The target was a Mor transcription activator family protein from Neisseriaceae, with the sequence: MGSKSRTNIKGDEVLTYIADKVTEVLNQRAVPKSVVAAAALAVSDGISETFGGQLIYFRIGHSNSSEERRLSIISDFETGNYSRGELASKYGISLQQVYRIFKSRLK

The starting design was a minibinder of 88 residues: MSPRDLTQLGAFAEAIVIELAEAFGGDPNTSERLRRYVREEGVSRAVARDAFDVALEAAADVRAEIGDNPNLAVMIRLLERMRRDVLN

Co-folded model of the target and the binder:
């Protein structure tokens, strides 16, 4: 029989489990799938930034590296062609997540 | 619940998980940022309560799957603290 070791699960792993379950609960509450997908990616980015940049892949709906998307958002902003609101819309993420991309460390 | 409320529910639940990560990392300003978000985005008290309920339900589902875990216990307490701070 299996044993469960509660002390083997680190904080970033627990956060990933919570983030995955949040997307499942949001789906059960009929939140539009595009909003749920954007939330999952934004949460992955936020967890990665908090824990030193290691990428954390969600099982549900996540197919692209959070780091690649973050770099694309920064690049688009630096062209001068996009406001922060337009970036949120273009990448399907919250304005708060766009804000955090630019706020972390120096922004 | 209106389509706008559902969009805000998802967006604010996302913000809560991001701030949970920050609070777990020691950031003392997470409740203040969530209060600012609620104010600036016009999130109703009902939607904000529902978003915290989503996060707490998710944490309970994780506990059902992995059992008791000290990090998870801390995160549930942080969620409950932020909920009180934001909804009061």
């Amino acid at each position: 029989m299996g044993s469960k070791s509660r002390t083997n699960i680190k904080g970033d792993e627990v956060l990933t489990y919570i983030a995955d379950k949040v997307t499942e609960v949001l789906n059960q509450r009929a939140v539009p799938k595009s909003v749920v997908a954007a939330a999952a990616l934004a949460v992955s980015d936020g967890i990665s930034e908090t824990f030193g940049g290691q990428l954390i892949y969600f099982r549900i709906g996540h197919s692209n590296s959070s780091e690649e998307r973050r770099l694309s958002i920064i690049s688009d902003f630096e062209t001068g062609n996009y406001s922060r609101g337009e970036l949120a819309s273009k990448y399907g993420i919250s304005l708060q997540q766009v804000y955090r991309i630019f706020k972390s460390r120096l922004k | 619940m209106s389509p706008r409320d559902l969009t805000q529910l998802g967006a604010f639940a996302e913000a809560i998980v991001i701030e949970l990560a920050e609070a777990f990392g020691g950031d003392p300003n997470t409740s203040e940022r969530l209060r600012r978000y609620v104010r600036e985005e016009g999130v109703s008290r009902a939607v904000a309560r529902d978003a915290f309920d989503v996060a707490l339900e998710a944490a309970a589902d994780v506990r059902a799957e992995i059992g008791d875990n000290p990090n998870l216990a801390v995160m549930i307490r942080l969620l409950e603290r932020m909920r009180r701070d934001v909804l009061n």

The site was a largely nonpolar surface on the target's helices, bordered by loops. The binder's first helix ran from target A30 and V31, past V43, to L15, T50 and F51. Its third helix lay against target Y17, I18, V22 and V25 and formed salt bridges with K21 and R29. The following loop and fourth helix hydrogen-bonded to the target backbone around I9 and covered V14 and L15. All structures and outcomes here were computed, so each change in binding is a prediction rather than a measurement.

Each variant was made from the best design so far and compared with it, and its mutations were kept only if it scored higher.

The first variant combined A13I and D68W. Binder A13, in the first helix, touched target L26, while the loop residue D68 had no steady partner. The variant scored far below the starting design. The isoleucine reached target V22 as well as L26, and the tryptophan met target T7, but binder L9, V17 and I18 lost their respective contacts with target V31, V22 and V43. Extra bulk at position 13 may have lifted the helix, although neither mutation was tested alone.

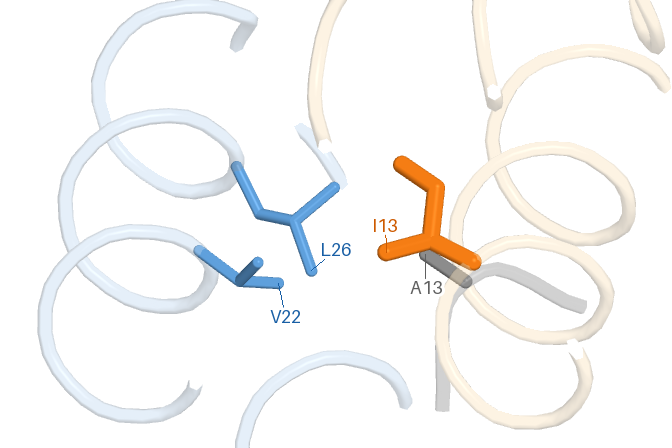
A13I beside target V22 and L26, with the old side chain in gray, the new one in orange and target residues in blue. These views use one predicted model apiece and draw its polar contacts as dashes; a bond that most other predictions lack is treated as absent in the text.

E22L replaced a first-helix glutamate that hydrogen-bonded to target T50. The variant scored about level with the starting design and was not kept. Leucine cannot make that bond and only grazed T50, which suggests that the bond contributed little.

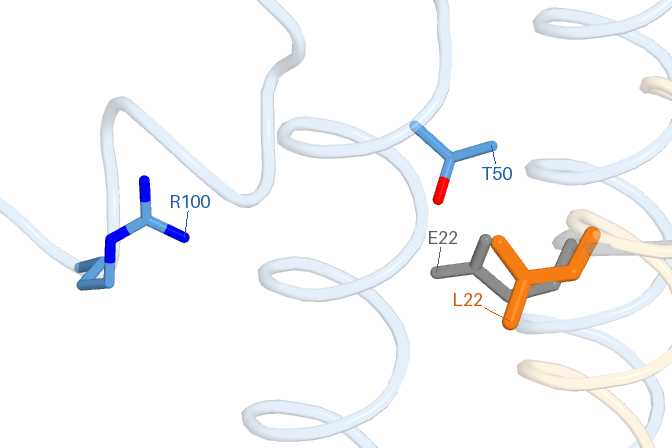
E22L with target T50 and R100.

G25K added a side chain at the end of the first helix, where glycine had no lasting contact with the target. The mutation was predicted to stabilize the complex and was carried forward. The lysine lay against target T50 and F51, while binder V17 lost touch with target V22. Lysine has a long hydrocarbon stem beneath its charge, and this probably extended the nonpolar interface while leaving the amino group in water.

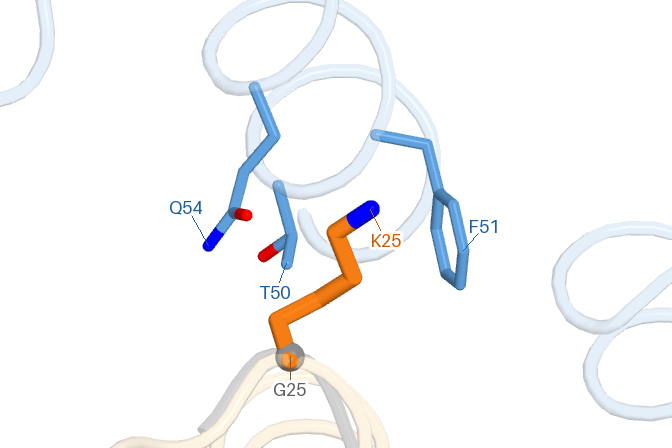
G25K near target T50, F51 and Q54, with the earlier binder laid onto the new pose.

T7F and E22Q were made together in the first helix, where the threonine touched target V35 and the glutamate bonded to target T50. Predicted stability was essentially unchanged, and neither was retained. Phenylalanine still touched V35, and glutamine preserved the hydrogen bond. The larger ring found no new partner, and the negative charge at position 22 appeared dispensable.

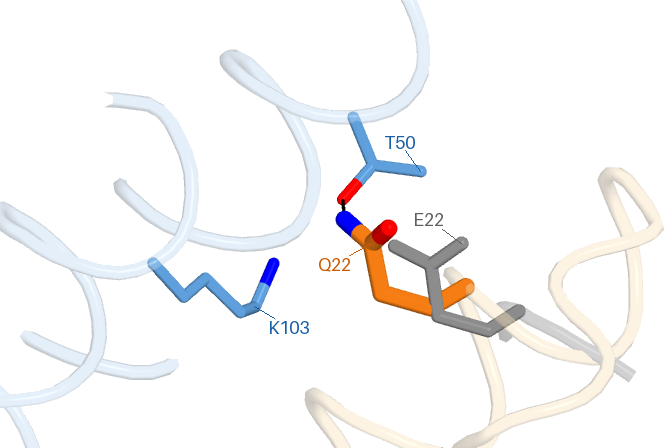
E22Q with target T50 and K103.

In the third helix, E57L replaced a glutamate that rested on target V25 and formed a salt bridge with target R29. This variant scored about the same as the best design so far. Leucine kept the V25 contact without the salt bridge, and elsewhere binder R33 came near the similarly charged target K103. Exposed salt bridges often contribute little because water competes for both charges, which may have been the case here.

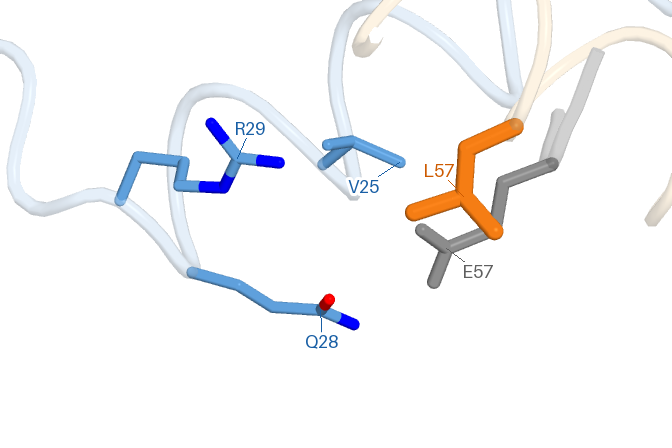
E57L with target V25, Q28 and R29.

A21V enlarged a first-helix alanine that sat against target L15 and T50. It was predicted to destabilize the complex and was dropped. Valine touched the same residues, but binder F24 lost its contact with target F51. The space probably suited a methyl group, so that a branched side chain disturbed the neighboring packing.

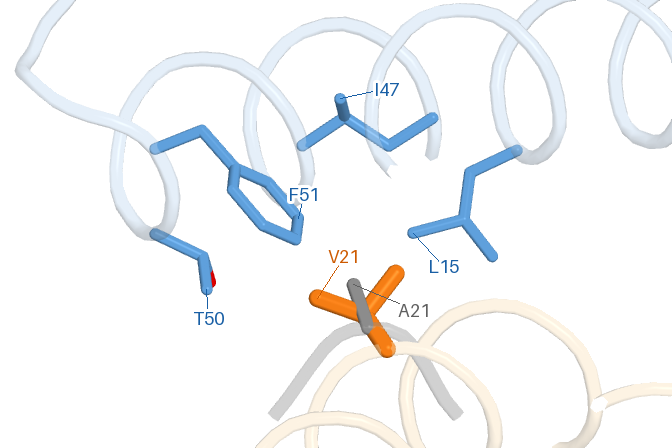
A21V among target L15, I47, T50 and F51.

E57Y put an aromatic ring in place of the glutamate that contacted target V25 and R29. The variant scored on a par with the best design so far, and E57 stayed. Tyrosine retained the V25 contact, while binder D50 took up a salt bridge with R29. Binder L9 and A59 also gained contacts, and L6 and V54 lost some. These exchanges may have balanced, and as with leucine, the glutamate seemed replaceable.

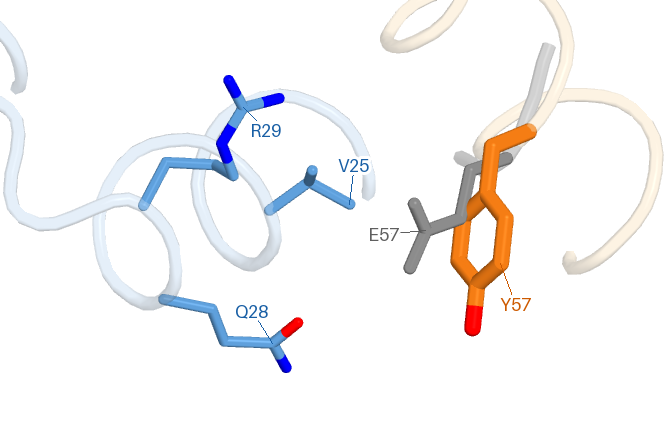
E57Y with target V25, Q28 and R29.

The next variant carried A58D and I66W, both in the third helix. The alanine had faced target K21 and V22, and the isoleucine had touched target I9 and Y17. The pair scored far below the best design so far. The complex could not be modelled reliably, so no new contacts could be assigned. Burying a charge against V22 and crowding a tryptophan beside Y17 are both plausible causes, but their effects could not be separated.

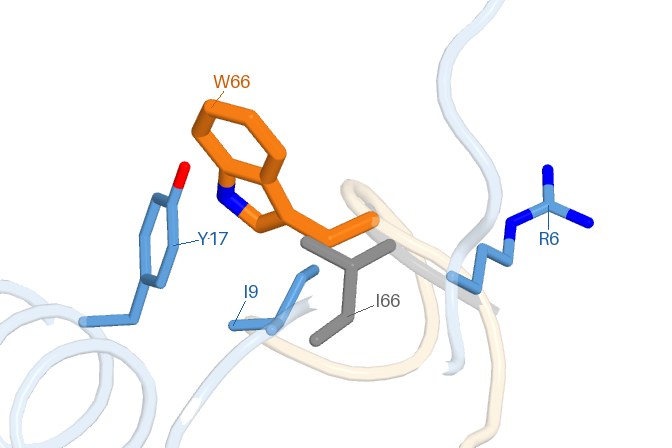
I66W near target R6, I9 and Y17, with the variant laid onto the earlier design's pose.

A21F was paired with L72I. The alanine touched target L15 and T50, and the leucine, in the fourth helix, touched target V14. Together the mutations were predicted to destabilize the complex. Phenylalanine contacted only L15, isoleucine met target V14 and I18, and the binder shifted. Its V17 moved from target V43 to A19 and V22, its E14 left target A42, and its E22 lost the bond to T50. Taken with A21V, this suggests little room at position 21, though L72I may have contributed.

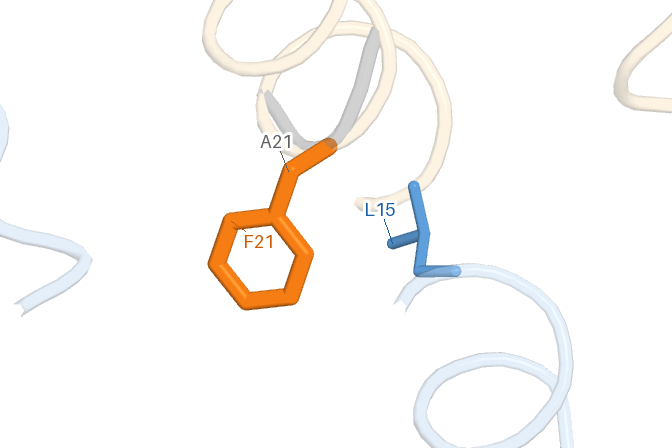
A21F beside target L15, with the earlier binder laid onto the new pose.

E22R and V62T altered the first and third helices. The glutamate had bonded to target T50, and the valine had lain among target Y17, I18 and K21. This variant scored above the best design so far, and both mutations were carried forward. Arginine only brushed T50. Threonine kept Y17 and I18 but not K21, and binder E65 gained a contact with Y17. Threonine is close to valine in shape, and its hydroxyl may suit a partly exposed position. The contacts did not clearly explain the gain, however, and neither mutation can be credited alone.

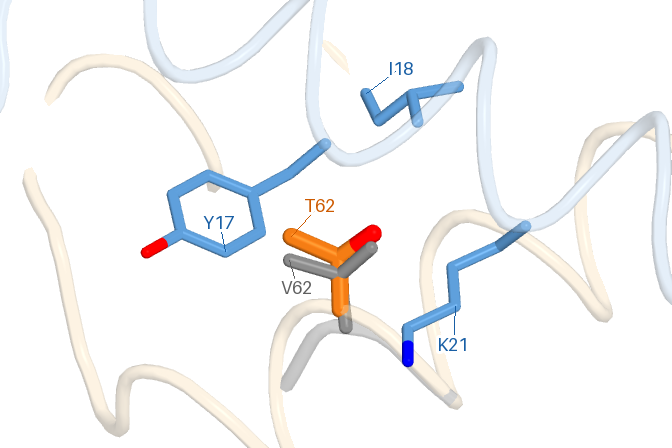
V62T with target Y17, I18 and K21.

Near the start of the first helix, L6W replaced a leucine that nestled against the target loop at A30 and V31. It was predicted to destabilize the complex greatly. Tryptophan touched target R29, V31 and P32, while binder T7, L9 and A13 lost their respective contacts with target V35, V31 and L26. Binder L9 now met L26, and V54 met R29. The large ring probably displaced this end of the helix, costing more than the new contacts supplied.

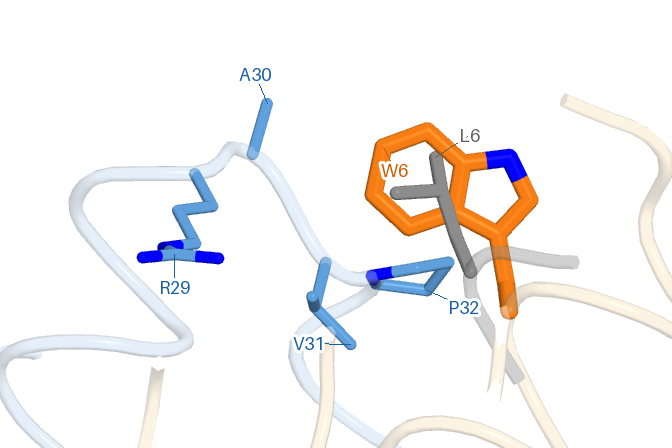
L6W with target R29, A30, V31 and P32.

D53E and A59R changed third-helix residues that made only glancing contact with target R29 and I18, respectively. The variant scored far below the best design so far, and no dependable binding arrangement emerged. Since D53E merely lengthens an acidic side chain, a bulky, charged arginine near the nonpolar target I18 is the likelier cause, but that was not tested separately.

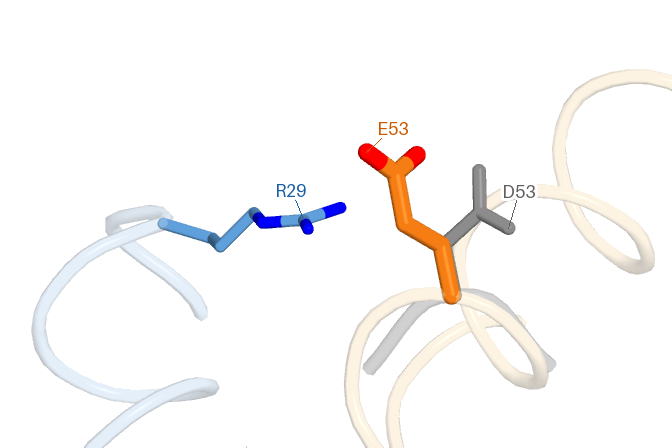
D53E near target R29, with the variant laid onto the earlier design's pose.

N69T changed a loop asparagine that, in the best design so far, hydrogen-bonded to the backbone of target T7. Predicted stability stayed about the same, and the asparagine remained. Threonine rested against target I9 instead, and binder L72 lost contact with target I18. The new packing may have offset the losses.

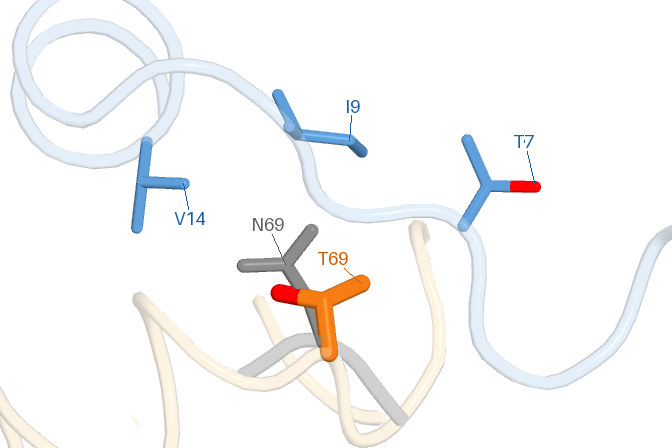
N69T near target T7, I9 and V14, with the earlier binder laid onto the new pose.

D61N removed the charge from a third-helix aspartate lying against target K21. The variant scored about level with the best design so far and was set aside. Asparagine made the same contact. The aspartate had formed no salt bridge with the lysine, which may explain why a neutral residue of similar shape served equally well.

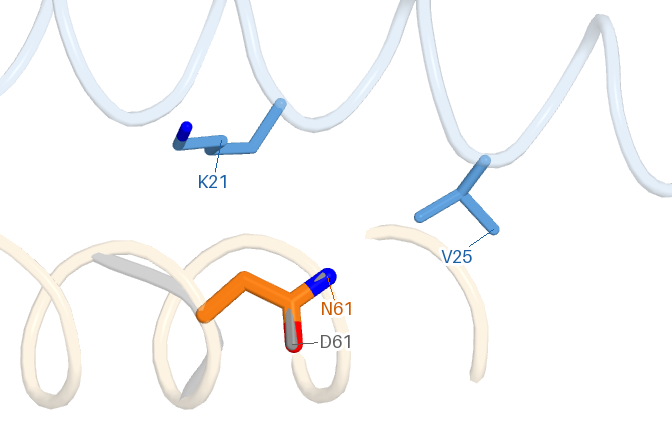
D61N near target K21 and V25, with the earlier binder laid onto the new pose.

E14A shortened a first-helix glutamate that lay across target A39, A42 and V43. The mutation was predicted to stabilize the complex and was kept. Alanine touched only A39, while binder I18 gained a contact with target G46 and binder A13 lost its contact with target L26. The glutamate had probably paid a price for shedding water against a nonpolar patch that offered no compensating charge. Alanine avoids that cost and also favors a helix.

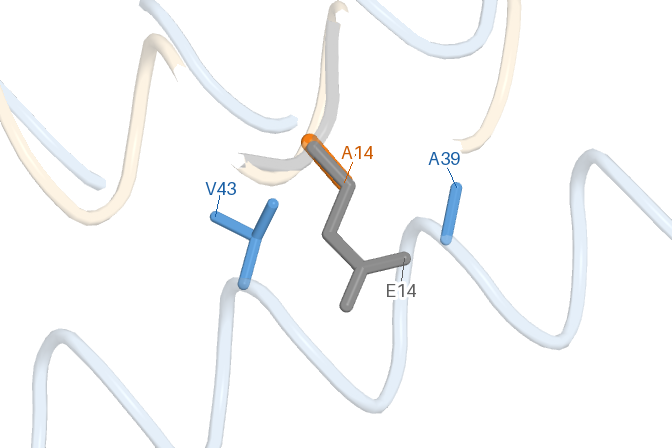
E14A near target A39 and V43, with the earlier binder laid onto the new pose.

K25R exchanged the lysine lying on target T50 and F51 for another long, basic residue. The variant scored much like the best design so far, so the lysine stayed. Arginine preserved those contacts and added a hydrogen bond to the backbone of T50. The packing common to both side chains therefore seemed to matter more than the added bond.

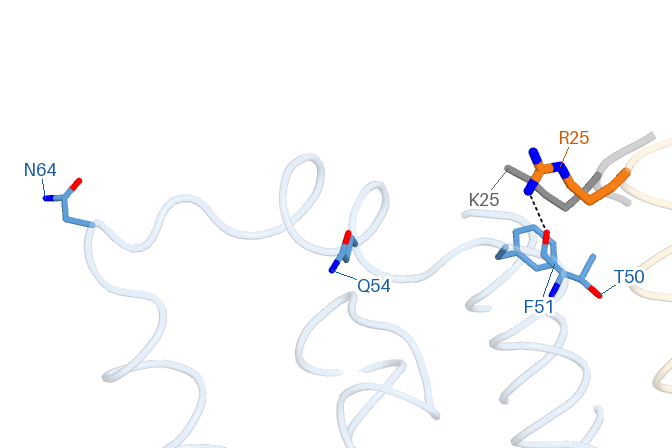
K25R with target T50, F51, Q54 and N64.

A59L enlarged the third-helix alanine that just reached target I18. It made no appreciable difference to predicted stability and was not adopted. Leucine made fuller contact with that isoleucine, but binder L20 and T62 lost touch with target L15 and Y17, respectively. Closer packing in one place was apparently offset elsewhere.

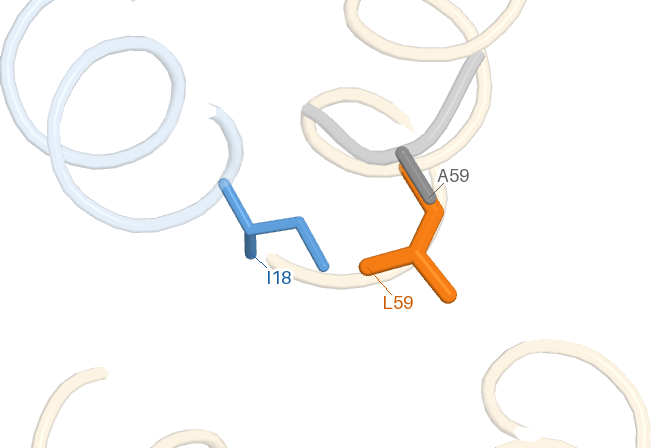
A59L beside target I18.

The best design overall carried E14A, E22R, G25K and V62T. It scored far above the starting design, and its interface was predicted with confidence. Its sequence was: MSPRDLTQLGAFAAAIVIELARAFKGDPNTSERLRRYVREEGVSRAVARDAFDVALEAAADTRAEIGDNPNLAVMIRLLERMRRDVLN

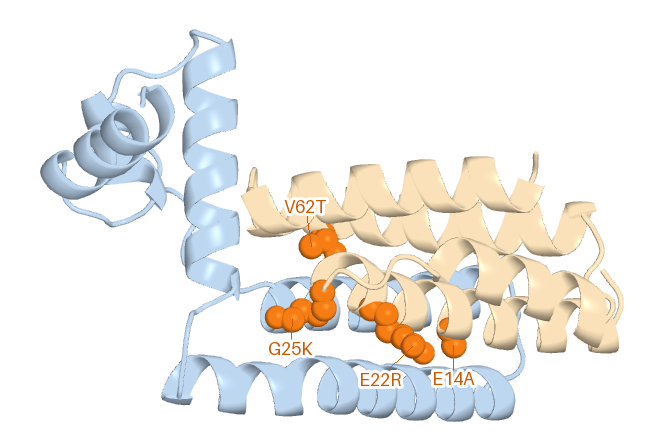
The final complex, with the target in pale blue, the binder in pale orange and the side chains changed by E14A, E22R, G25K and V62T as orange spheres.

Against this target, the predictions favored a closely fitted, mainly nonpolar interface. Binder L6 and L9 covered the target loop at V31, binder V17 and I18 met target V43, and binder L20, A21 and F24 covered target L15, T50 and F51. Binder V54, A58, T62, I66, L72 and M75 followed the target helix from V14 to L26. Around them, binder N69 and N71 bonded to the target backbone and E65 paired with target K21. Many of these positions were never varied, so their roles rest on the modelled contacts alone.

The preferred binder side chains were small and uncharged at position 14, alanine at 21, leucine rather than tryptophan at 6, and lysine or arginine at 25, long enough to lie across target T50 and F51. Arginine at 22 and threonine at 62 were favored as a pair. Positions 57, 61 and 69 tolerated substitution, and 59 accepted leucine. The predictions disfavored added bulk at 6 and 21 and, on the weaker evidence of paired mutations, bulk at 13 or 66 and charge at 58 or 59. On the whole, they favored keeping charge off the target's nonpolar patches and extending the edge of the interface without crowding what already fitted.